How can a small protein grip a surface where exposed strands and nonpolar side chains lie beside a highly charged helix? It has to satisfy backbone hydrogen bonds, cover greasy patches and accommodate charges, all in competition with water. That is the problem posed by this target, a GIY-YIG nuclease family protein, to a 93-residue minibinder.

Target sequence: MKSTAQDTNINPSKYHFVYILQCRDGSFYTGYAVNIEHRLREHQRGRGSKYVRSRLPVKLVYYEVYTSKESAMSREAEIKKMPRKKKEELIKNSGVRSQNSE

Starting binder sequence: ERTLSPKDAKGKILPVRATLTNEKGKLTFDALYQVEYDDDDTISGLLLEEKNGKVVRSFLVRAPRSSTGEVYDVQAILQNGEEIDAKLRLVLL

All structures and binding effects here come from computation rather than measurement. Substitutions are always in the binder, and each variant is compared with the template, the best design so far, which is replaced only when a variant improves on it.

Do p.Tyr37Glu and p.Gln79Pro make the modelled binder stick better?

Prediction: No, binding stays roughly where it was. On binder strand 2, glutamate gives up tyrosine's contact with target Arg41 but hydrogen bonds to target His38, while binder Asp39 gains a salt bridge to that arginine. The loop proline retains the backbone-to-backbone hydrogen bond with target Tyr63, which may explain why it is tolerated.

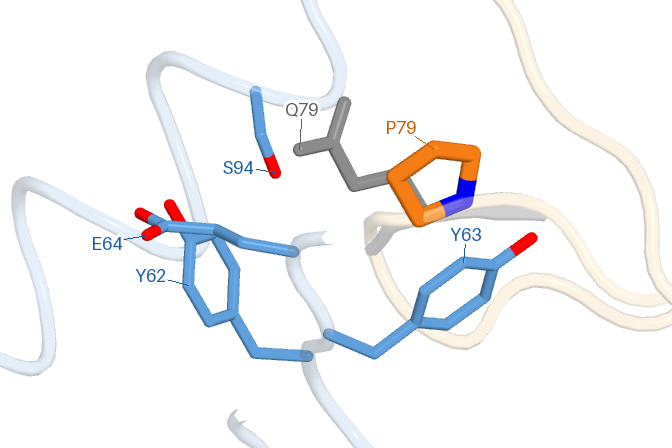
Here p.Gln79Pro is shown with the old side chain gray, the new one orange, and target Tyr62, Tyr63, Glu64 and Ser94 blue. Only one of the repeated predictions is pictured each time, with dashes for its possible hydrogen bonds; the description keeps to bonds found in a majority of the models.

Does the p.Val35His variant lose predicted affinity?

Prediction: No, affinity is preserved. Neither side chain at this strand 2 position makes lasting contact with the target. Binder Asp39 again picks up a salt bridge to target Arg41, without evident benefit.

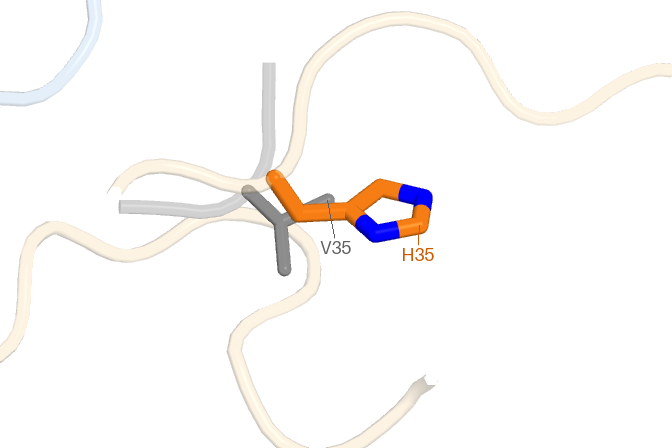
The p.Val35His site has no target residue near enough to draw.

Is the variant with p.Tyr37Ile and p.Leu60Lys predicted to bind more strongly or more weakly than the template?

Prediction: Far more weakly. The binder can no longer be placed reliably on the target. Its Leu60, on strand 4, rests against target Ile36 and Tyr63 in the template. Burying a charged lysine there is probably costly, although the isoleucine may contribute too.

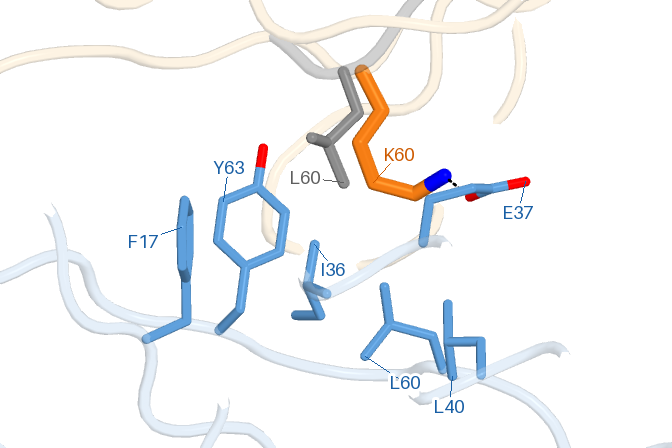
The p.Leu60Lys site appears with target Phe17, Ile36, Glu37 and Tyr63.

Is modelled binding impaired by p.Gln79Ile and p.Gly81Met?

Prediction: Yes, it is impaired. Methionine on binder strand 6 lies along target Leu60 through Tyr63, making more contact than glycine does. However, binder Ile79 lacks glutamine's hydrogen bonds to target Tyr63, and binder Ser58 loses its backbone bond to the same residue. The extra nonpolar contact apparently cannot make up for them.

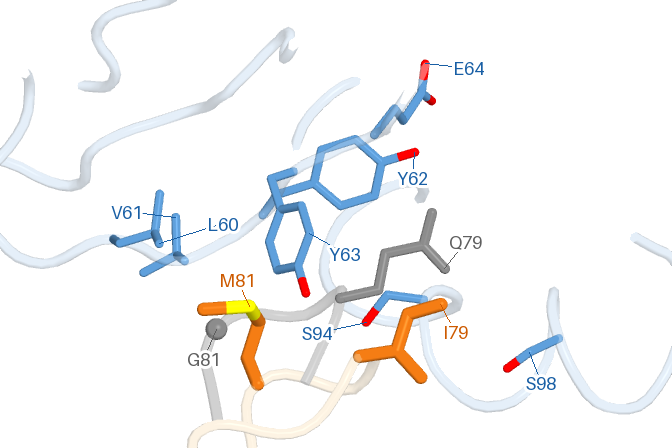
Both p.Gln79Ile and p.Gly81Met appear beside target Leu60 through Glu64.

Is p.Asp38Ile expected to make the binder stick better?

Prediction: Yes, it improves binding, and this variant becomes the template. Aspartate on strand 2 has no steady partner, whereas isoleucine brushes target Thr8, Asn9 and Ile10. Such light contact hardly explains the gain. Isoleucine's preference for strands may help, but that is conjecture.

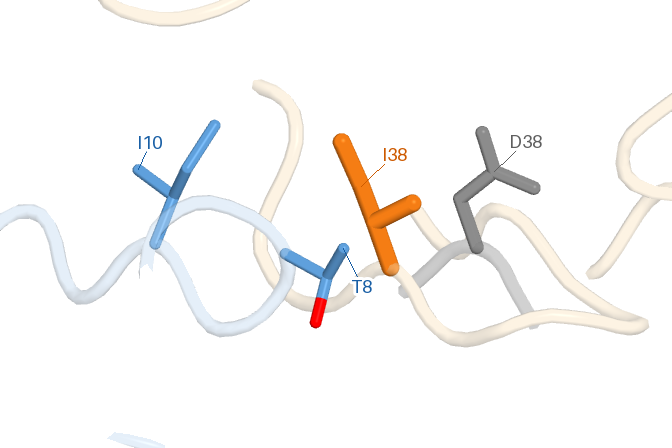
The p.Asp38Ile site is shown with target Thr8 and Ile10.

Does the variant with p.Tyr37Met and p.Ser58Ala lose predicted affinity?

Prediction: No, it gains affinity, and both substitutions are carried forward. Methionine stays against target Glu37 and Arg41, giving up tyrosine's contact with target His38 and hydrogen bond to Arg45. Alanine on strand 4 loses serine's side-chain hydrogen bond to target Tyr63 but keeps the backbone one. These losses do not explain the improvement, and neither substitution can take sole credit.

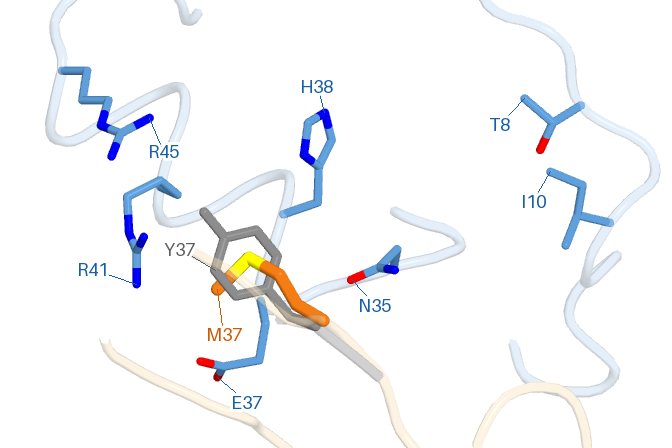
The p.Tyr37Met site appears with target Glu37, His38, Arg41 and Arg45.

Is the variant with p.Ile13Tyr and p.Leu60Asn a stronger or weaker predicted binder than the template?

Prediction: Much weaker. No dependable bound arrangement emerges. In the template, binder loop residue Ile13 touches target Lys14, and binder Leu60 nestles among target Ile36, Glu37 and Tyr63. A second collapse with a polar residue at binder position 60 suggests a need for nonpolar bulk, though each case includes another substitution.

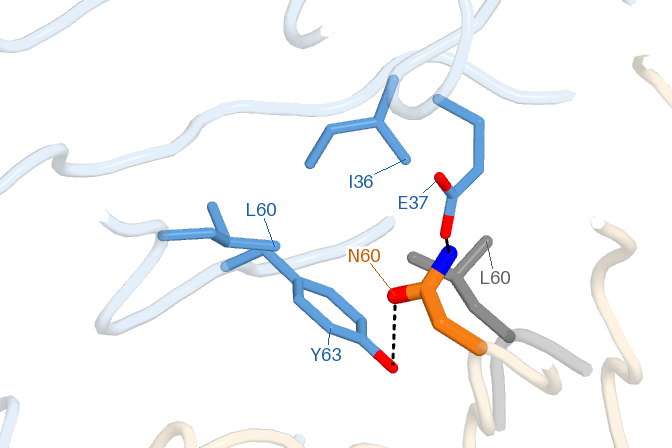
The p.Leu60Asn site is drawn with target Ile36, Glu37, Leu60 and Tyr63.

Is computed binding impaired by p.Met37Tyr and p.Leu48Ala?

Prediction: Not at all; it is enhanced, and this variant becomes the template. The restored tyrosine meets target Glu37 and Arg41, as methionine does. On strand 3, alanine keeps contact with target Tyr15 but releases target Val65, which binder Leu46 now reaches, perhaps giving a closer fit. With tyrosine back, the net gain over the p.Asp38Ile template belongs to binder Ala48 and Ala58 as a pair.

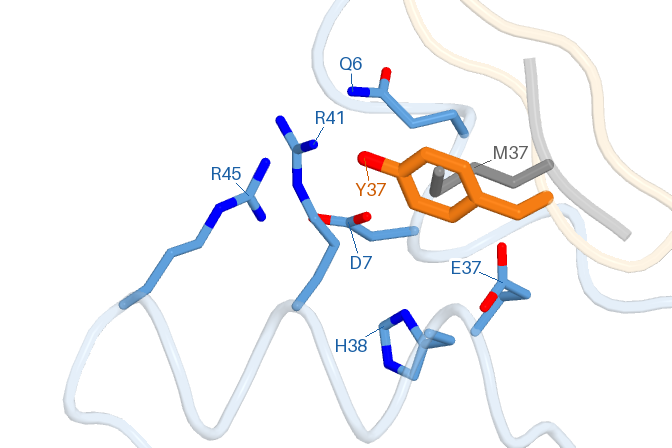
The p.Met37Tyr site appears beside target Glu37, His38, Arg41 and Arg45.

Do p.Glu50Phe and p.Asn80Ile give a better predicted grip?

Prediction: No, they make binding far worse. Phenylalanine on strand 3 touches target Tyr15 and Thr67 but cannot reproduce glutamate's salt bridge to target Lys14 or hydrogen bond to Tyr15. The loop isoleucine trades contact with target Ser94 for glancing contacts nearby. The binder shifts, and its Gly53 loses a backbone bond to target Thr67. The original polar residues may help fix its position.

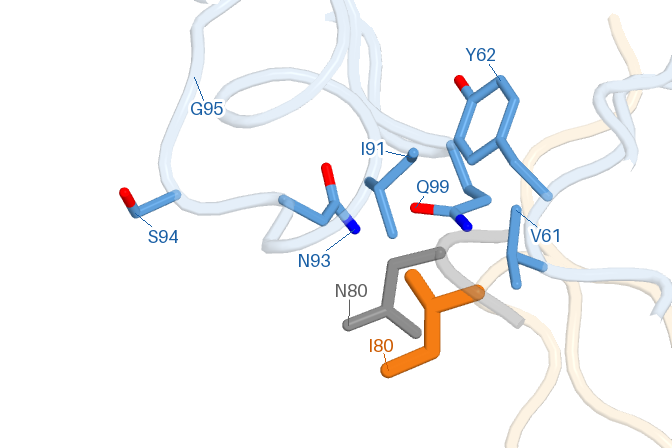
The p.Asn80Ile site is shown with target Val61, Tyr62, Ile91 and Ser94.

Does the p.Asp39Lys variant lose computed affinity?

Prediction: No, affinity is preserved. This strand 2 charge reversal removes a salt bridge to target Arg41 and puts a positive charge near both it and target Arg45. Lysine still leans on the former, and water may screen the charges enough that neither attraction nor repulsion matters much.

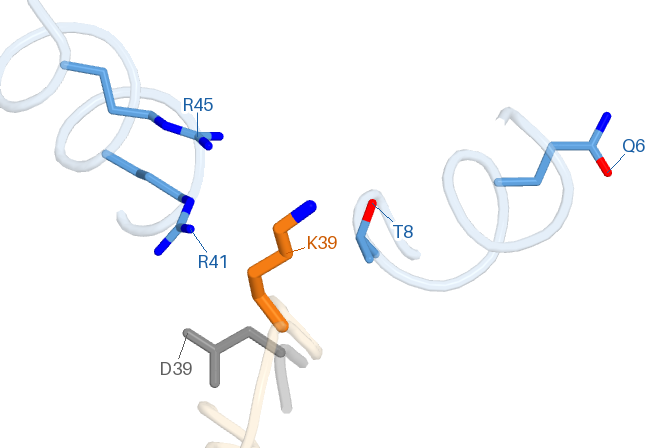
The p.Asp39Lys site appears with target Arg41 and Arg45.

Is the p.Val55Trp variant expected to be a stronger or weaker binder than the template?

Prediction: Weaker. Valine on strand 4 fits against target Tyr15 and Val65, whereas tryptophan lies against target Glu64 and Arg97. Binder Leu46 also loses target Val65, and binder Gly53 its backbone bond to target Thr67. The large ring probably cannot fit valine's space and disturbs its neighbours.

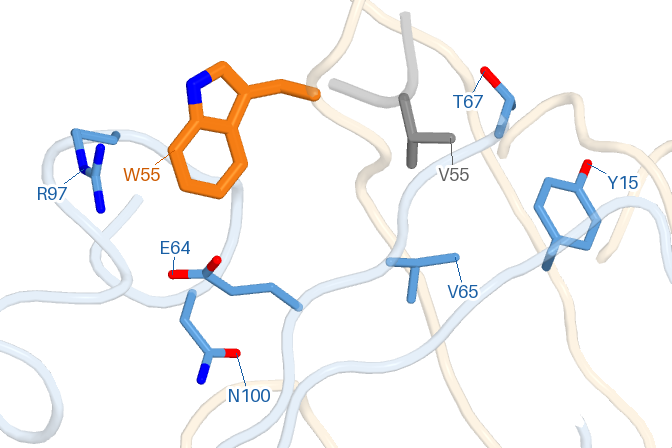
The p.Val55Trp site is drawn with target Tyr15, Glu64, Val65, Thr67 and Arg97.

Is predicted binding impaired by p.Tyr37Arg and p.Val56Gln?

Prediction: No, it is preserved. Arginine maintains contact with target Glu37 and Arg41 despite the latter's like charge, perhaps because its long chain stands in for the ring. Binder Ser44 loses its hydrogen bond to target Glu37 at no evident net cost. Binder position 56, on strand 4, has no steady partner either way.

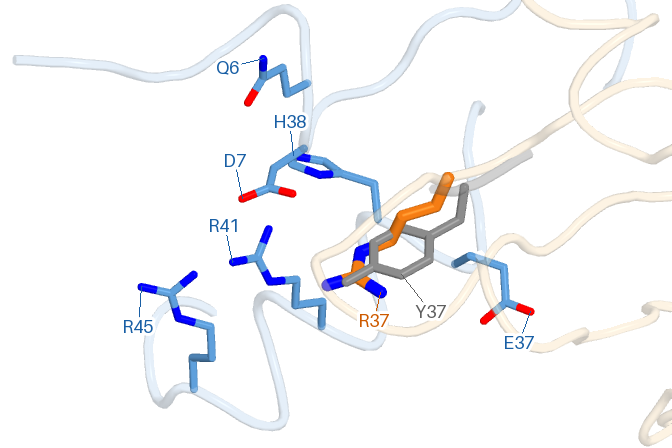
The p.Tyr37Arg site appears among target Glu37, His38, Arg41 and Arg45.

Does p.Ile38Glu make the modelled binder hold on better?

Prediction: No, binding stays about the same. Neither residue steadily touches the target in this template, while binder Gln34 gains a hydrogen bond to the backbone of target Pro12. Since glutamate is tolerated, the earlier gain from replacing aspartate is unlikely to reflect charge removal alone.

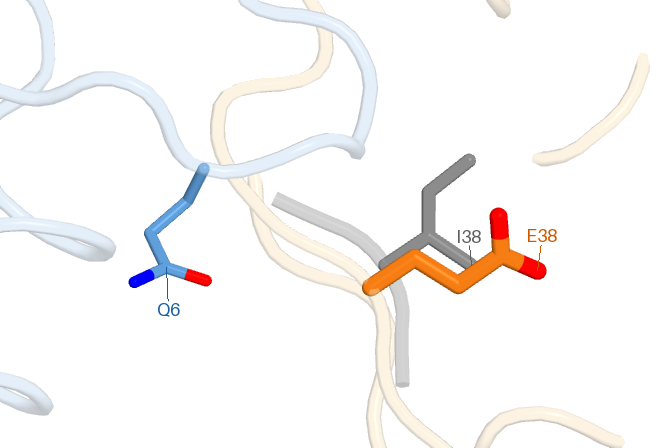
The p.Ile38Glu site is shown with target Gln6.

Does the variant with p.Gly11Gln and p.Ile38Thr lose predicted affinity?

Prediction: No, affinity is maintained. Glutamine in a binder loop just grazes target Asn11, where glycine has no partner, and threonine, like isoleucine, makes no lasting contact. Isoleucine, glutamate and threonine all generally suit strands better than aspartate, a possible explanation for the pattern at binder position 38.

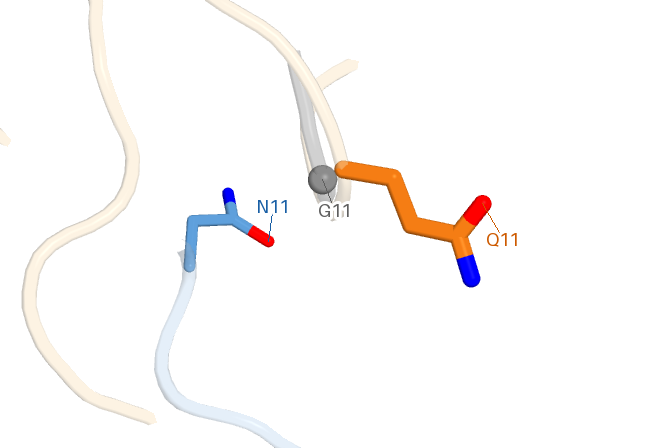
The p.Gly11Gln site appears beside target Asn11.

Is the variant with p.Asp40Val and p.Leu78Gln a stronger or weaker modelled binder than the template?

Prediction: Neither, it is about on par. Binder loop position 40 has no steady target contact before or after, and position 78 on strand 5 only skims target Tyr63 with either side chain. Polarity seems to matter little at these margins.

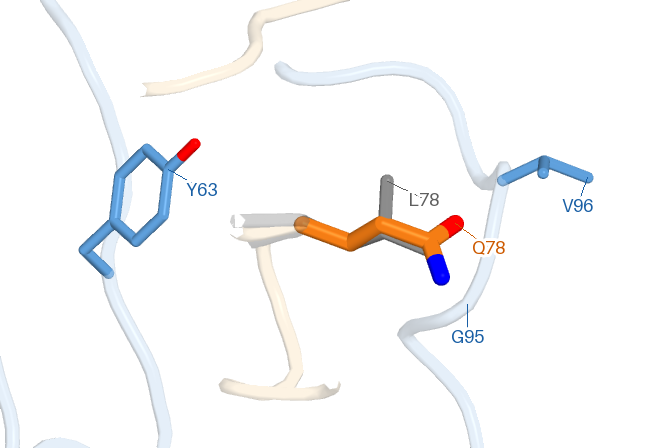
The p.Leu78Gln site is drawn with target Tyr63, Gly95 and Val96.

Is computed binding impaired by p.Phe59Tyr?

Prediction: No, it is preserved. Both rings make only faint contact with target Tyr63. Side chains alternate faces along a strand, so this strand 4 residue probably points away from the surface that binder Leu60 engages.

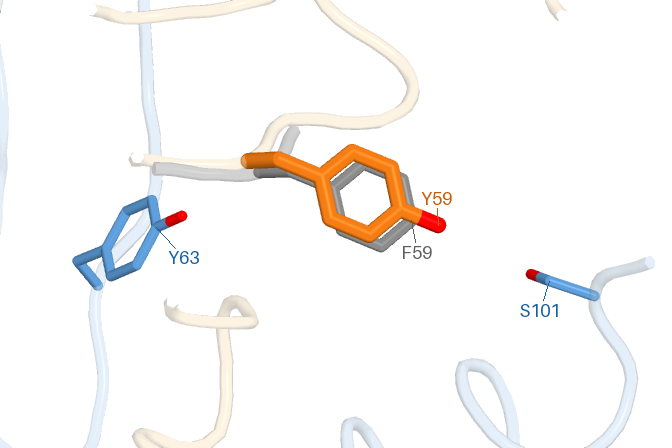
The p.Phe59Tyr site appears with target Tyr63 and Ser101.

Are p.Leu32Lys and p.Gln79Lys expected to make the binder stick better?

Prediction: No, binding remains roughly level. On strand 2, leucine's contact with target Lys14 gives way to a meeting of like charges. Binder Lys79 loses glutamine's side-chain interactions with target Tyr63 but keeps the bond between their backbones, which again looks like the important part.

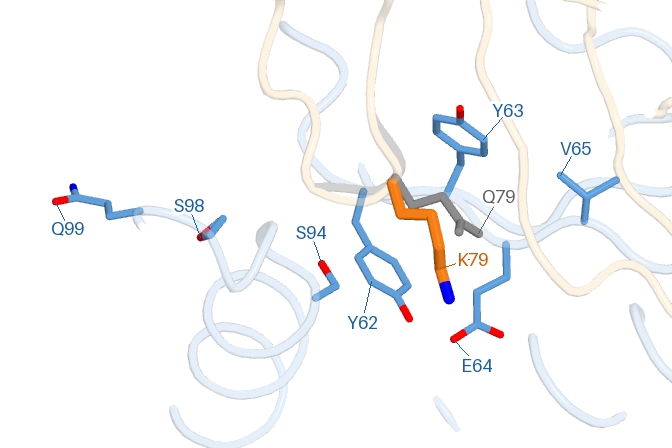
The p.Gln79Lys site is shown with target Tyr62, Tyr63, Glu64 and Ser94.

Does the variant with p.Leu78Tyr and p.Gln79Tyr lose predicted affinity?

Prediction: Yes, a great deal of affinity is lost. Binder position 78 loses its light contact with target Tyr63, and position 79 loses its hydrogen bonds there, merely brushing target Ser94 and Gly95. The binder shifts, giving up some contacts with target Glu37 and Val65. The adjacent bulky rings may prevent backbone pairing, though their effects cannot be separated.

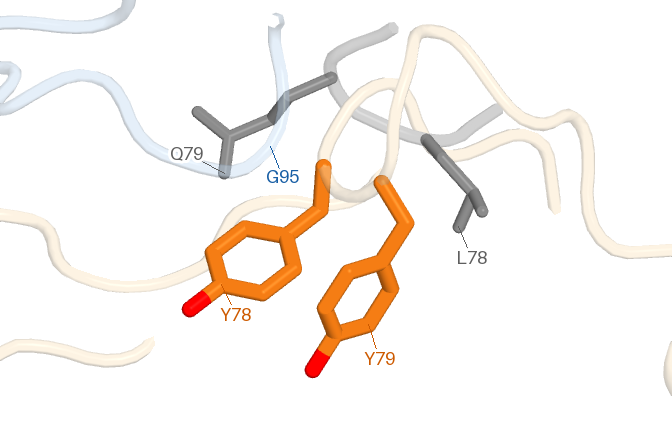
Both p.Leu78Tyr and p.Gln79Tyr appear near target Gly95, with the old binder overlaid on the new pose.

The best design overall carries p.Asp38Ile, p.Leu48Ala and p.Ser58Ala, with binder Tyr37 restored. It is predicted to bind far better than the start, with a confidently modelled interface.

Final binder sequence: ERTLSPKDAKGKILPVRATLTNEKGKLTFDALYQVEYIDDDTISGLLAEEKNGKVVRAFLVRAPRSSTGEVYDVQAILQNGEEIDAKLRLVLL

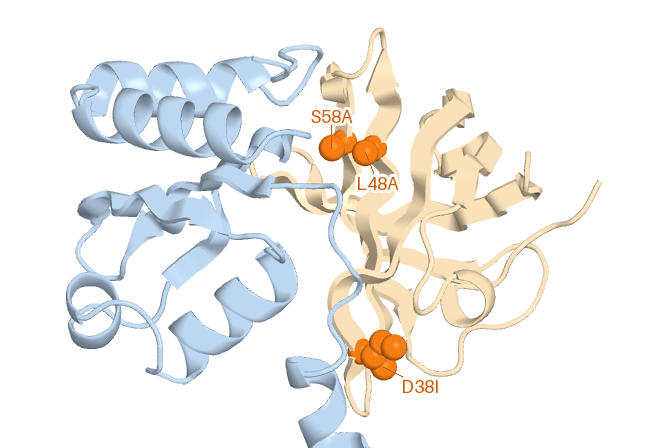
The final complex shows the target in pale blue and the binder in pale orange, with side chains that differ from the start as orange spheres.

What, then, does this target want from a binder? The predictions favor backbone hydrogen bonds to target Tyr63, supplied by binder positions 58, 60, 77 and 79, with another from binder Gly53 to target Thr67. At binder position 79, glutamine, proline and lysine all preserve the pairing, whereas the variants containing isoleucine or tyrosine lose it and fare worse.

Around those bonds, they favor modest nonpolar side chains: binder Leu60 against target Ile36 and Tyr63, binder Leu46 and Val55 against target Tyr15 and Val65, and the pair of alanines at binder positions 48 and 58. They also favor retaining binder Glu50, which engages target Lys14 and Tyr15, together with binder Asn80. Near the target's charged helix there is more freedom: binder positions 37 and 39 accept varied side chains, and position 38 does about equally well with isoleucine, threonine or glutamate.

The choices to avoid in the binder, by these predictions, are aspartate at 38, a large ring at 55, probably a polar residue at 60, and any combination that pulls its backbone away from target Tyr63.